Our target is a DUF4232 domain-containing protein from Streptomyces, and our binder is an antibody Fv.

Here is the target: MNHLLLTVTNTGSKDCVLVDYPALRFGAAQSVPPAVEESKPQAVVTLAPGESGYASVLLFAADGSGFAGYTAKTLDVYFNVKSPSAARPSLPAKGVYVDSSISVSYWQSDMGDALAW

And here is the starting design: VH: DVQLQESGPSLVKPSQTLSLTCSVTGDSNGRNFWSWIRKFPGNRLEYMGYVILASSTKYNPSLKSRISITRDTSKNQYYLDLNSVTTEDTATYYCANPDSGYWGQGTLVTVSA VL: DIVLTQSPATLSVTPGNSVSLSCRASQSEGGNFHWYQQKSHESPRLLIKYKSSRASGIPSRFRGRGRGTRFRLSINSVETEDFGMYFCQQIDEDGATFGGGTKLEIK

Backbone model:
Amino acid sequence: MNHLLLTVTNTGSKDCVLVDYPALRFGAAQSVPPAVEESKPQAVVTLAPGESGYASVLLFAADGSGFAGYTAKTLDVYFNVKSPSAARPSLPAKGVYVDSSISVSYWQSDMGDALAW
Amino acid sequence: DVQLQESGPSLVKPSQTLSLTCSVTGDSNGRNFWSWIRKFPGNRLEYMGYVILASSTKYNPSLKSRISITRDTSKNQYYLDLNSVTTEDTATYYCANPDSGYWGQGTLVTVSA
Amino acid sequence: DIVLTQSPATLSVTPGNSVSLSCRASQSEGGNFHWYQQKSHESPRLLIKYKSSRASGIPSRFRGRGRGTRFRLSINSVETEDFGMYFCQQIDEDGATFGGGTKLEIK
């Protein structure tokens, strides 16, 4: 379909805060997907050790309103922390198709809330 | 709209560090890739590297041992440091996002004894 | 690494005539491809984004096309304001690669 679910898990020993929404790079693009502003949670998402946060990605609009589509074989996820490098989750071997209508939800503490977007 | 402006010295001596500042306005949340690009005499453009968010960077491999790009999110500024310059580093330096078409006005830096 | 080869290096044209500029990539990349114009003493100006979409404010006489590794920029009925440098640009994983440029000059 045209969605991805991002899951991030705090594997550290301290609480961590997930700021706003993930900054994503599909392939070599330098245009960061915009957020669905309506998905902003009422409270800041903070993960205790072992907890997970979630964000959904709409890769392209099903109504065909997008343009400049391409297939990305890599995805980089940037966190607004001191780490100098992005996380690189696995994608299907064929990659994922994205276009200009791409959007991402704010981080959610509950998977069901993320999937609603 | 996003606007970029370079500032820094126009003359640097060989072996010194070239340091430039880019001031950004109109970027509402700082989630763009902010790049340094230079144009040599003879109109050749070279991509130098980018920074995104607080400290995530990637550099042109030909410059990796000499280049540092950093950002101060509180000032909406990002910086280029290029170490151990030679006369071959004489160029017009741009801060930019070339995928989105945002460019500063450019600043000519001459490396000369 | 990708190399973008532009041809010709210089193109002389009388205003009112049409021209076509070529850019060839050494390999196909999954990133965006753009055309830039740069006049003397100005910053690069985005002309054509995503191979064929004119940027905001760009006249309809500029047209881009391309498939695979071959890209072209056409300028119909060249005007005196069009003289200057033209660069193709491929966004890639390490940033961007630029072609060597085509100088469009008055004949």

The site combines strand residues, including R25, Y70 and Y78, with loops around Y21, A28 to V32, F67 and A68, and N80 to P84. Numbering runs sequentially along each chain. Antibody residues are labelled heavy-chain or light-chain, and the rest belong to the target. Every structure and every effect on binding here is computed rather than measured.

## Design 1

We begin with heavy-chain N29I and D99M and light-chain E93W. Predicted binding is much weaker. Originally, heavy-chain N29 has no stable partner, heavy-chain D99 grazes Q30 and S31, and light-chain E93 grazes A28 and R88. The variant cannot be placed reliably on the target, and such faint contacts do not explain why.

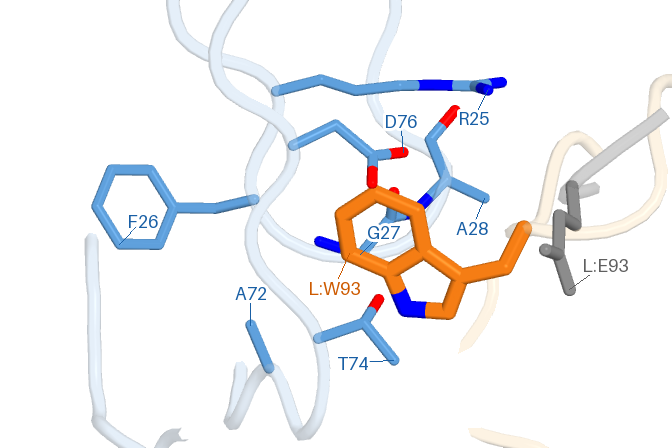
Light-chain E93W is overlaid on the earlier pose near R25 and A28, with the old side chain gray, the new one orange and target residues blue. Only one of the repeated predictions is pictured each time, with dashes for its possible hydrogen bonds; the description keeps to bonds found in a majority of the models.

## Design 2

Back at the start, we try heavy-chain S56R, T57S and N97F with light-chain Y50R. Computed binding goes down sharply. Heavy-chain S56 had rested against Y78, and light-chain Y50 against A68. Long, charged arginines may fit poorly there, though we have no dependable structure to check.

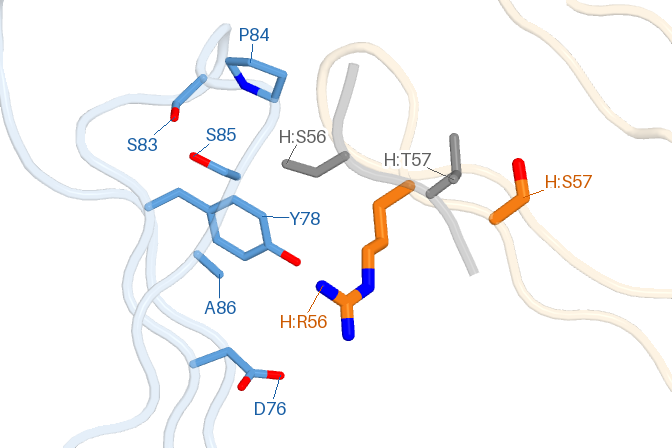
Heavy-chain S56R and T57S appear with Y78, S83 and P84.

## Design 3

Next come heavy-chain R31L, F33T and A54S, and the modelled interaction gets much weaker. Leucine cannot reproduce the hydrogen bond from heavy-chain R31 to the Y21 backbone. Threonine is probably too small to replace heavy-chain F33, whose ring spans R25, Q30, V32 and Y78. The new pose is uncertain, so these remain inferences.

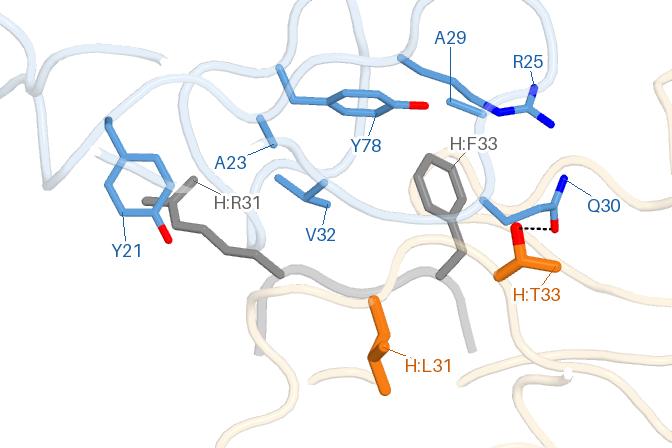
Heavy-chain F33T and R31L are shown with Y21, R25, Q30 and Y78.

## Design 4

Heavy-chain L53K and A54L, with light-chain G30M and E93L, are predicted to be strongly deleterious. Heavy-chain L53 had nestled against A23, Y78, F79 and N80. Putting a charge on that largely nonpolar patch may be costly, but no convincing complex emerges. We still hold the starting design.

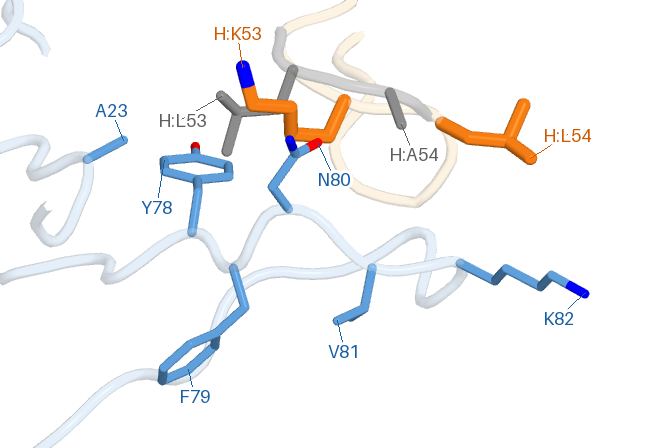
Heavy-chain L53K and A54L are overlaid on the earlier pose beside A23, Y78 and N80.

## Design 5

Now take heavy-chain D99E with light-chain N32I, S53T and I91T. Predicted binding is much stronger. In CDR-H3, heavy-chain E99 hydrogen bonds to the Q30 and S31 backbone and the S31 side chain. Glutamate is one carbon longer than aspartate, which plausibly supplies the reach.

Light-chain T91 stays against A28 and Q30 while adding a hydrogen bond to the A28 backbone. Previously idle positions also engage: light-chain I32 meets A28, A29 and Y70, and light-chain T53 meets F67. Elsewhere, heavy-chain R31 reaches the V19 backbone and light-chain E29 pairs with K73. We cannot divide the credit, and all four edits carry forward in the best design so far.

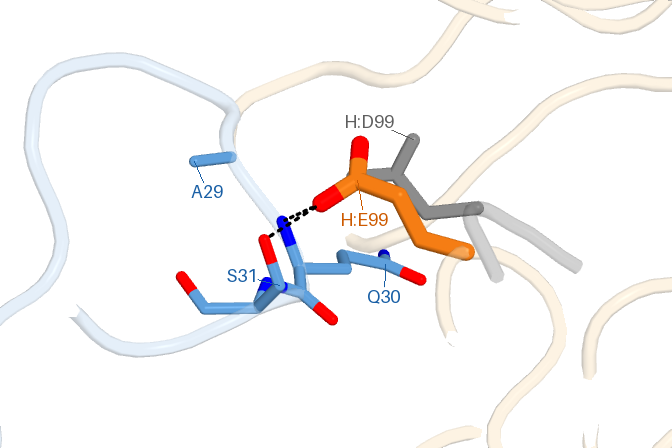
Heavy-chain D99E is shown beside A29, Q30 and S31.

## Design 6

On that background, we make heavy-chain S55K and T57F and light-chain E29Y and E93Q. Computed binding goes down steeply. The hydrogen bonds from heavy-chain S55 and T57 to the backbone of the V81 to P84 loop disappear, as does the K73 salt bridge. Light-chain Q93 finds T74, but the antibody shifts and heavy-chain R31 loses its polar contacts. That loop may suit compact neighbours better.

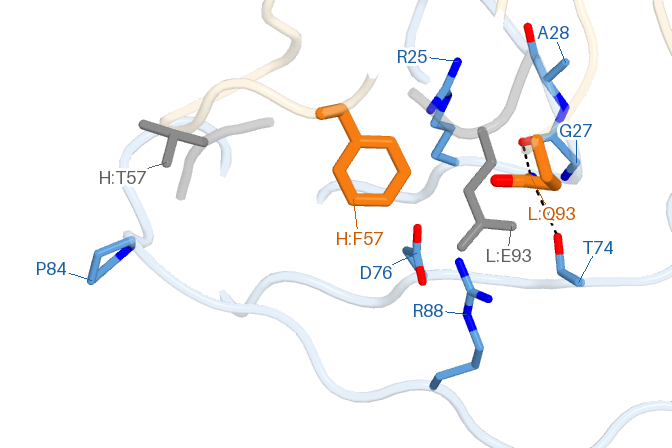
Light-chain E93Q and heavy-chain T57F appear with R25, T74 and P84.

## Design 7

With heavy-chain R31K and L53D and light-chain G30D and T53I, the modelled interaction gets far weaker. Lysine keeps the bond to the Y21 backbone, but loses arginine's bond to V19 and salt bridge with D20. Heavy-chain D53 touches only N80, giving up the nonpolar patch. A salt bridge from light-chain D30 to K73 and extra packing by light-chain I53 apparently cannot compensate.

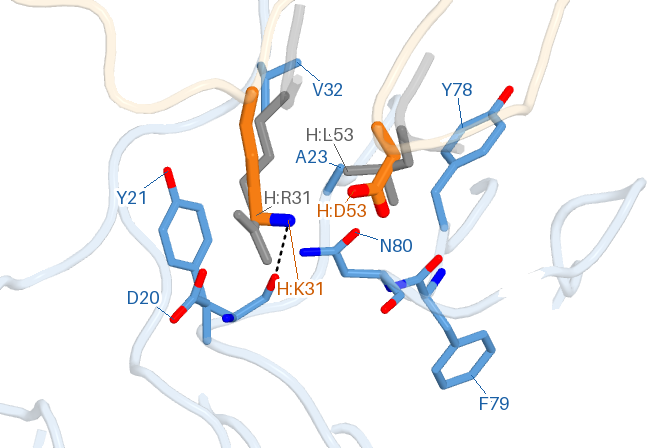
Heavy-chain R31K and L53D are drawn with D20, Y21, Y78 and N80.

## Design 8

Here we combine heavy-chain R31F with light-chain I32K, Y50I and T91I. Predicted binding is far weaker. The phenylalanine finds no lasting partner, and the pose moves. Light-chain positions 32 and 50 both let go of Y70, while light-chain I91 lacks the hydroxyl to bond with A28. Losses on both chains probably contribute.

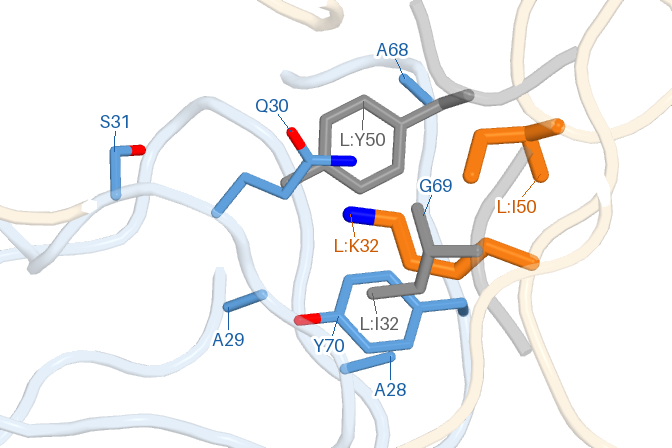
Light-chain I32K and Y50I appear with A28, A29, A68 and Y70.

## Design 9

What about heavy-chain R31I and L53M with light-chain Y50R? The set is predicted to be strongly deleterious. Methionine retains A23 and Y78, and light-chain R50 even adds a bond to the A68 backbone. But heavy-chain I31 disengages from the Y21 loop, and heavy-chain F33 and Y50 lose Y78, which seem likelier causes.

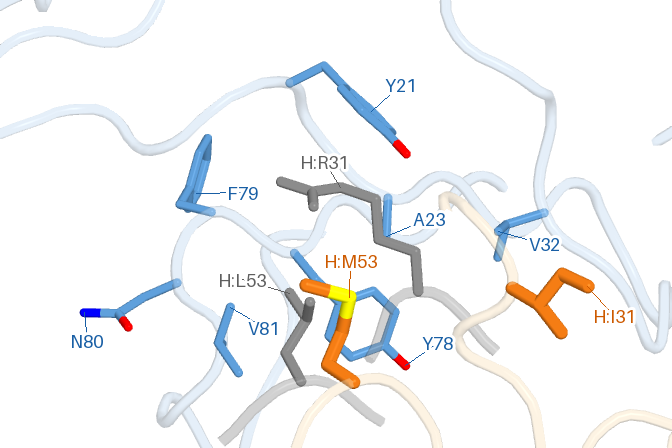
Heavy-chain L53M and R31I are shown with Y21, A23, Y78 and V81.

## Design 10

We turn to heavy-chain R31V and S55V with light-chain D92Q, and computed binding goes down. Heavy-chain V31 makes no stable contact, while heavy-chain V55 trades hydrogen bonds to V81 and S83 for packing against K82. Light-chain Q92 still bonds to R25 through its own backbone, so the valines are the more likely explanation.

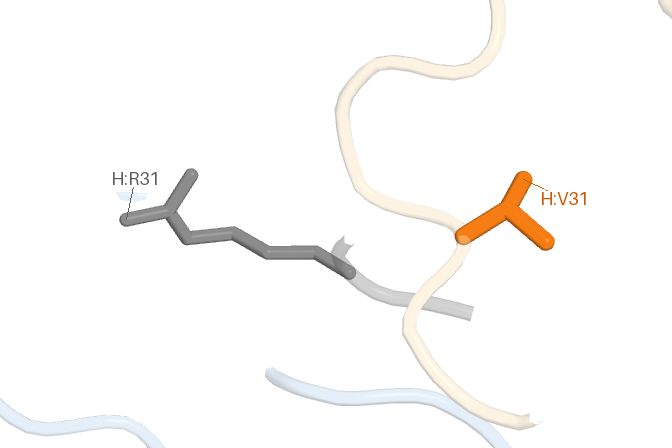
Heavy-chain R31V is shown with the old binder overlaid on the new pose and no target residue near enough to draw.

## Design 11

Heavy-chain Y50W with light-chain I32V and E93L is predicted to be roughly neutral. Tryptophan exchanges a hydrogen bond to Y78 for packing against R25 and Y78. The smaller light-chain V32 keeps only Y70, light-chain L93 adds G27, and the K73 salt bridge goes. Gains and losses may cancel, and we stay with design 5.

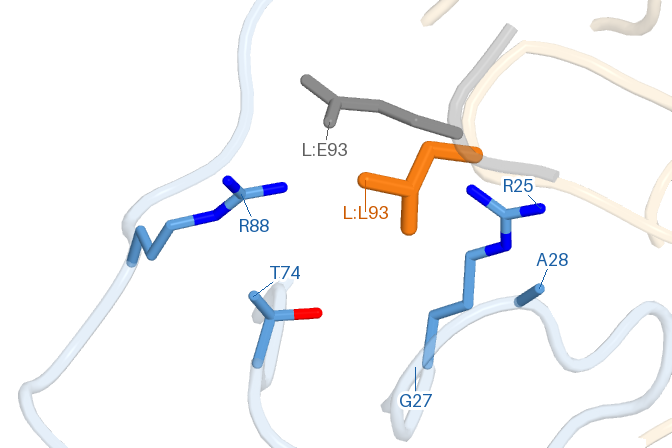
Light-chain E93L appears beside R25, G27 and R88.

## Design 12

Next are heavy-chain R31I, F33Q, A54H and E99W. The modelled interaction gets much weaker. We have removed the arginine at Y21, the ring across R25 and Y78, and the glutamate at Q30 and S31 all at once. Without a trustworthy pose, we cannot see what the replacements do.

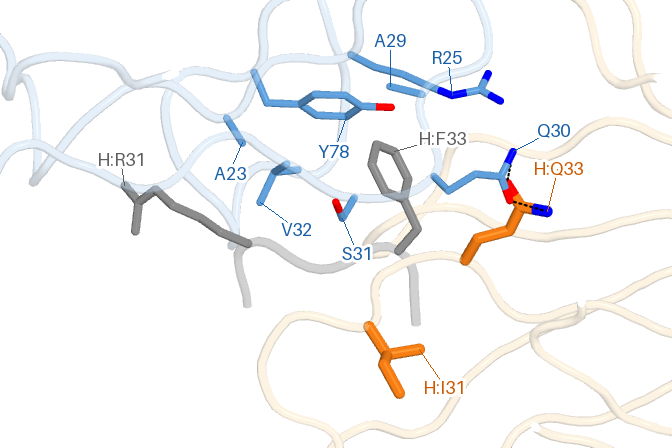
Heavy-chain F33Q and R31I are drawn with R25, Q30, V32 and Y78.

## Design 13

With heavy-chain R31K and S55G and light-chain G95L, predicted binding is much weaker. Lysine lacks arginine's broad hydrogen-bonding head, and glycine removes the hydroxyl facing V81 and S83. Light-chain G95 had bonded to Q30 through its backbone, where leucine might crowd the fit. These are only possibilities, because the new placement is unreliable.

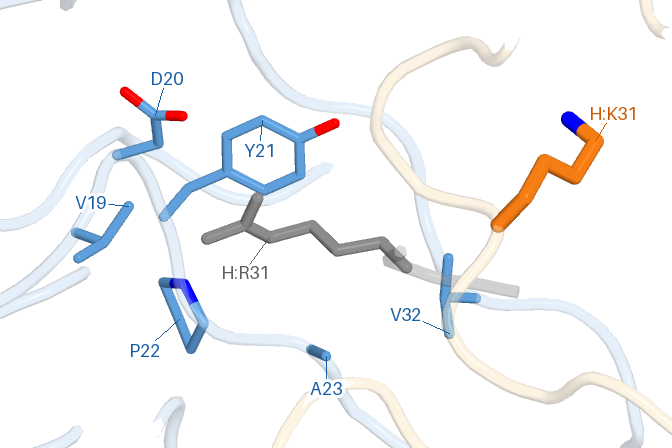
Heavy-chain R31K is overlaid on the earlier pose near V19, D20 and Y21.

## Design 14

Now consider heavy-chain N29D, I52F and S56V. Computed binding goes up. Heavy-chain D29 hydrogen bonds to Y21, and the larger heavy-chain F52 covers V32 as well as Y78. Heavy-chain V56 settles against P84, giving up serine's contacts with Y78 and S83.

Elsewhere, light-chain T53 gains a bond to the A68 backbone. Notice that heavy-chain R31 loses V19 and D20, so those contacts appear dispensable. Better nonpolar coverage by CDR-H2 may explain the gain, although no edit is isolated. All three join the best design so far.

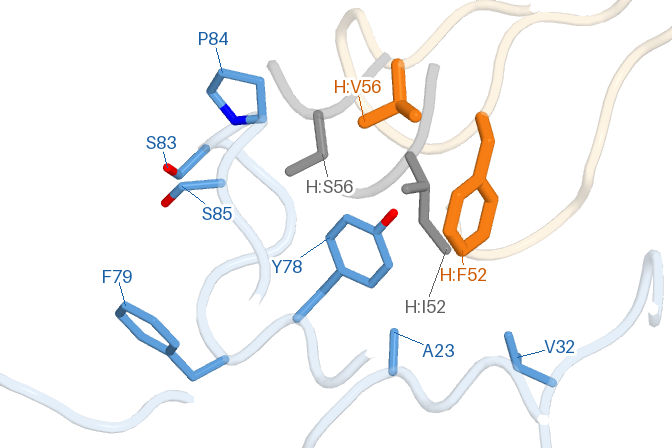
Heavy-chain S56V and I52F appear with V32, Y78 and P84.

## Design 15

To that we add heavy-chain G30L, N32K and A54V, and the modelled interaction gets stronger. Heavy-chain L30 reaches V81, where glycine had no regular contact. Heavy-chain V54 keeps K82 and adds both packing and a backbone-to-backbone hydrogen bond with V81. Heavy-chain position 32 stays out of contact, and heavy-chain D29 loses its bond to Y21. Covering the nonpolar V81 is a plausible benefit, and we carry all three edits forward.

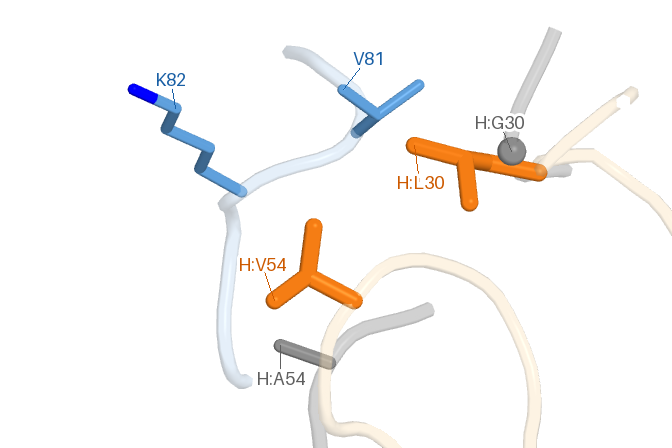
Heavy-chain A54V and G30L are shown with V81 and K82.

## Design 16

We next try heavy-chain R31G and E99D with light-chain G30V and Y50F. Computed binding goes down sharply. Glycine makes a backbone bond with V32 but abandons Y21 and V81. Heavy-chain D99 still touches Q30, yet loses the hydrogen bonds to Q30 and S31, again suggesting that length matters. Light-chain F50 preserves the packing against A68 and Y70, while light-chain V30 finds no partner.

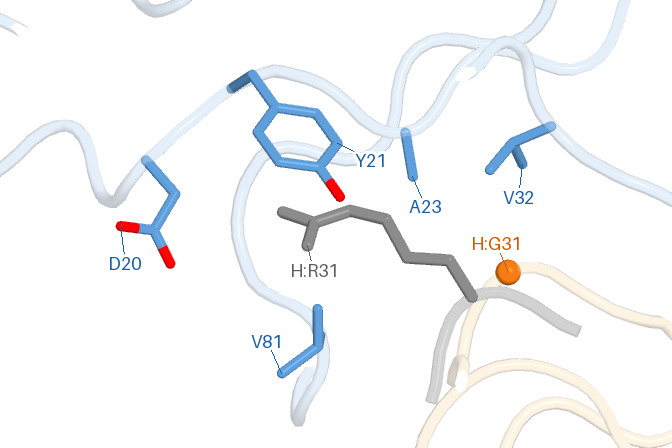
Heavy-chain R31G is drawn with Y21, V32 and V81.

## Design 17

Heavy-chain L30M and V54H, with light-chain I32V and G95L, are predicted to be deleterious. Methionine still meets V81, and histidine keeps the backbone bond there but loses valine's packing against V81 and K82. Light-chain V32 releases A28 and A29, and light-chain L95 loses the backbone bond to Q30. Several small losses may be adding up.

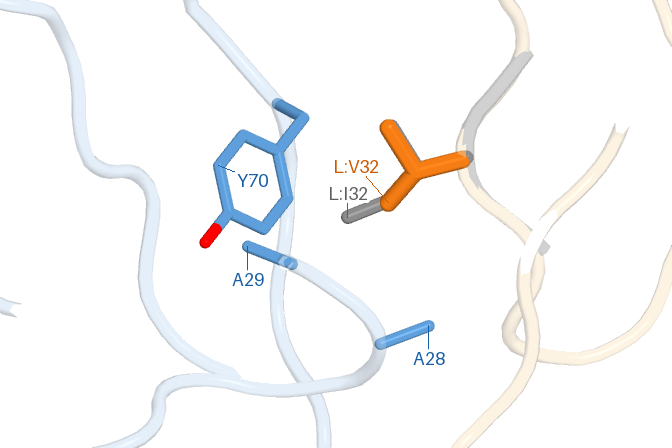
Light-chain I32V appears beside A28, A29 and Y70.

## What the target wants

The best overall is design 15, with predicted binding much stronger than at the start. It carries heavy-chain N29D, G30L, N32K, I52F, A54V, S56V and D99E, and light-chain N32I, S53T and I91T.

Here is its sequence: VH: DVQLQESGPSLVKPSQTLSLTCSVTGDSDLRKFWSWIRKFPGNRLEYMGYVFLVSVTKYNPSLKSRISITRDTSKNQYYLDLNSVTTEDTATYYCANPESGYWGQGTLVTVSA VL: DIVLTQSPATLSVTPGNSVSLSCRASQSEGGIFHWYQQKSHESPRLLIKYKSTRASGIPSRFRGRGRGTRFRLSINSVETEDFGMYFCQQTDEDGATFGGGTKLEIK

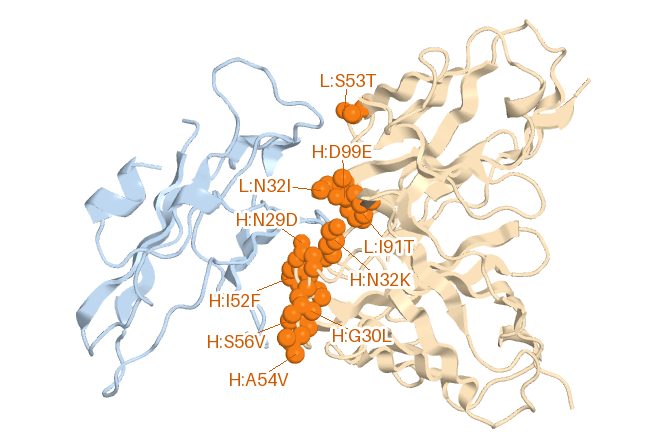
The whole final complex shows the target in pale blue and the binder in pale orange, with side chains that differ from the start as orange spheres.

So what do the predictions favor, bearing in mind that the edits always come in groups? First, they favor polar side chains that reach the backbone of the target's loops: arginine at heavy-chain 31 for Y21, glutamate at heavy-chain 99 for Q30, and threonines at light-chain 91 and 53 for A28 and A68.

Second, they favor nonpolar coverage around those bonds. Aromatic heavy-chain F33 lies across R25 and Q30, and heavy-chain F52 across V32 and Y78. Aliphatic heavy-chain L30, L53, V54 and V56 cover the stretch from Y78 to P84, while light-chain I32 and Y50 flank Y70.

Finally, they argue against replacing heavy-chain R31, since every design that does so has weaker predicted binding, even with lysine. More tentatively, they favor avoiding charge at heavy-chain 53, loss of the ring at heavy-chain 33, a shorter or nonpolar residue at heavy-chain 99, and bulk at light-chain 95.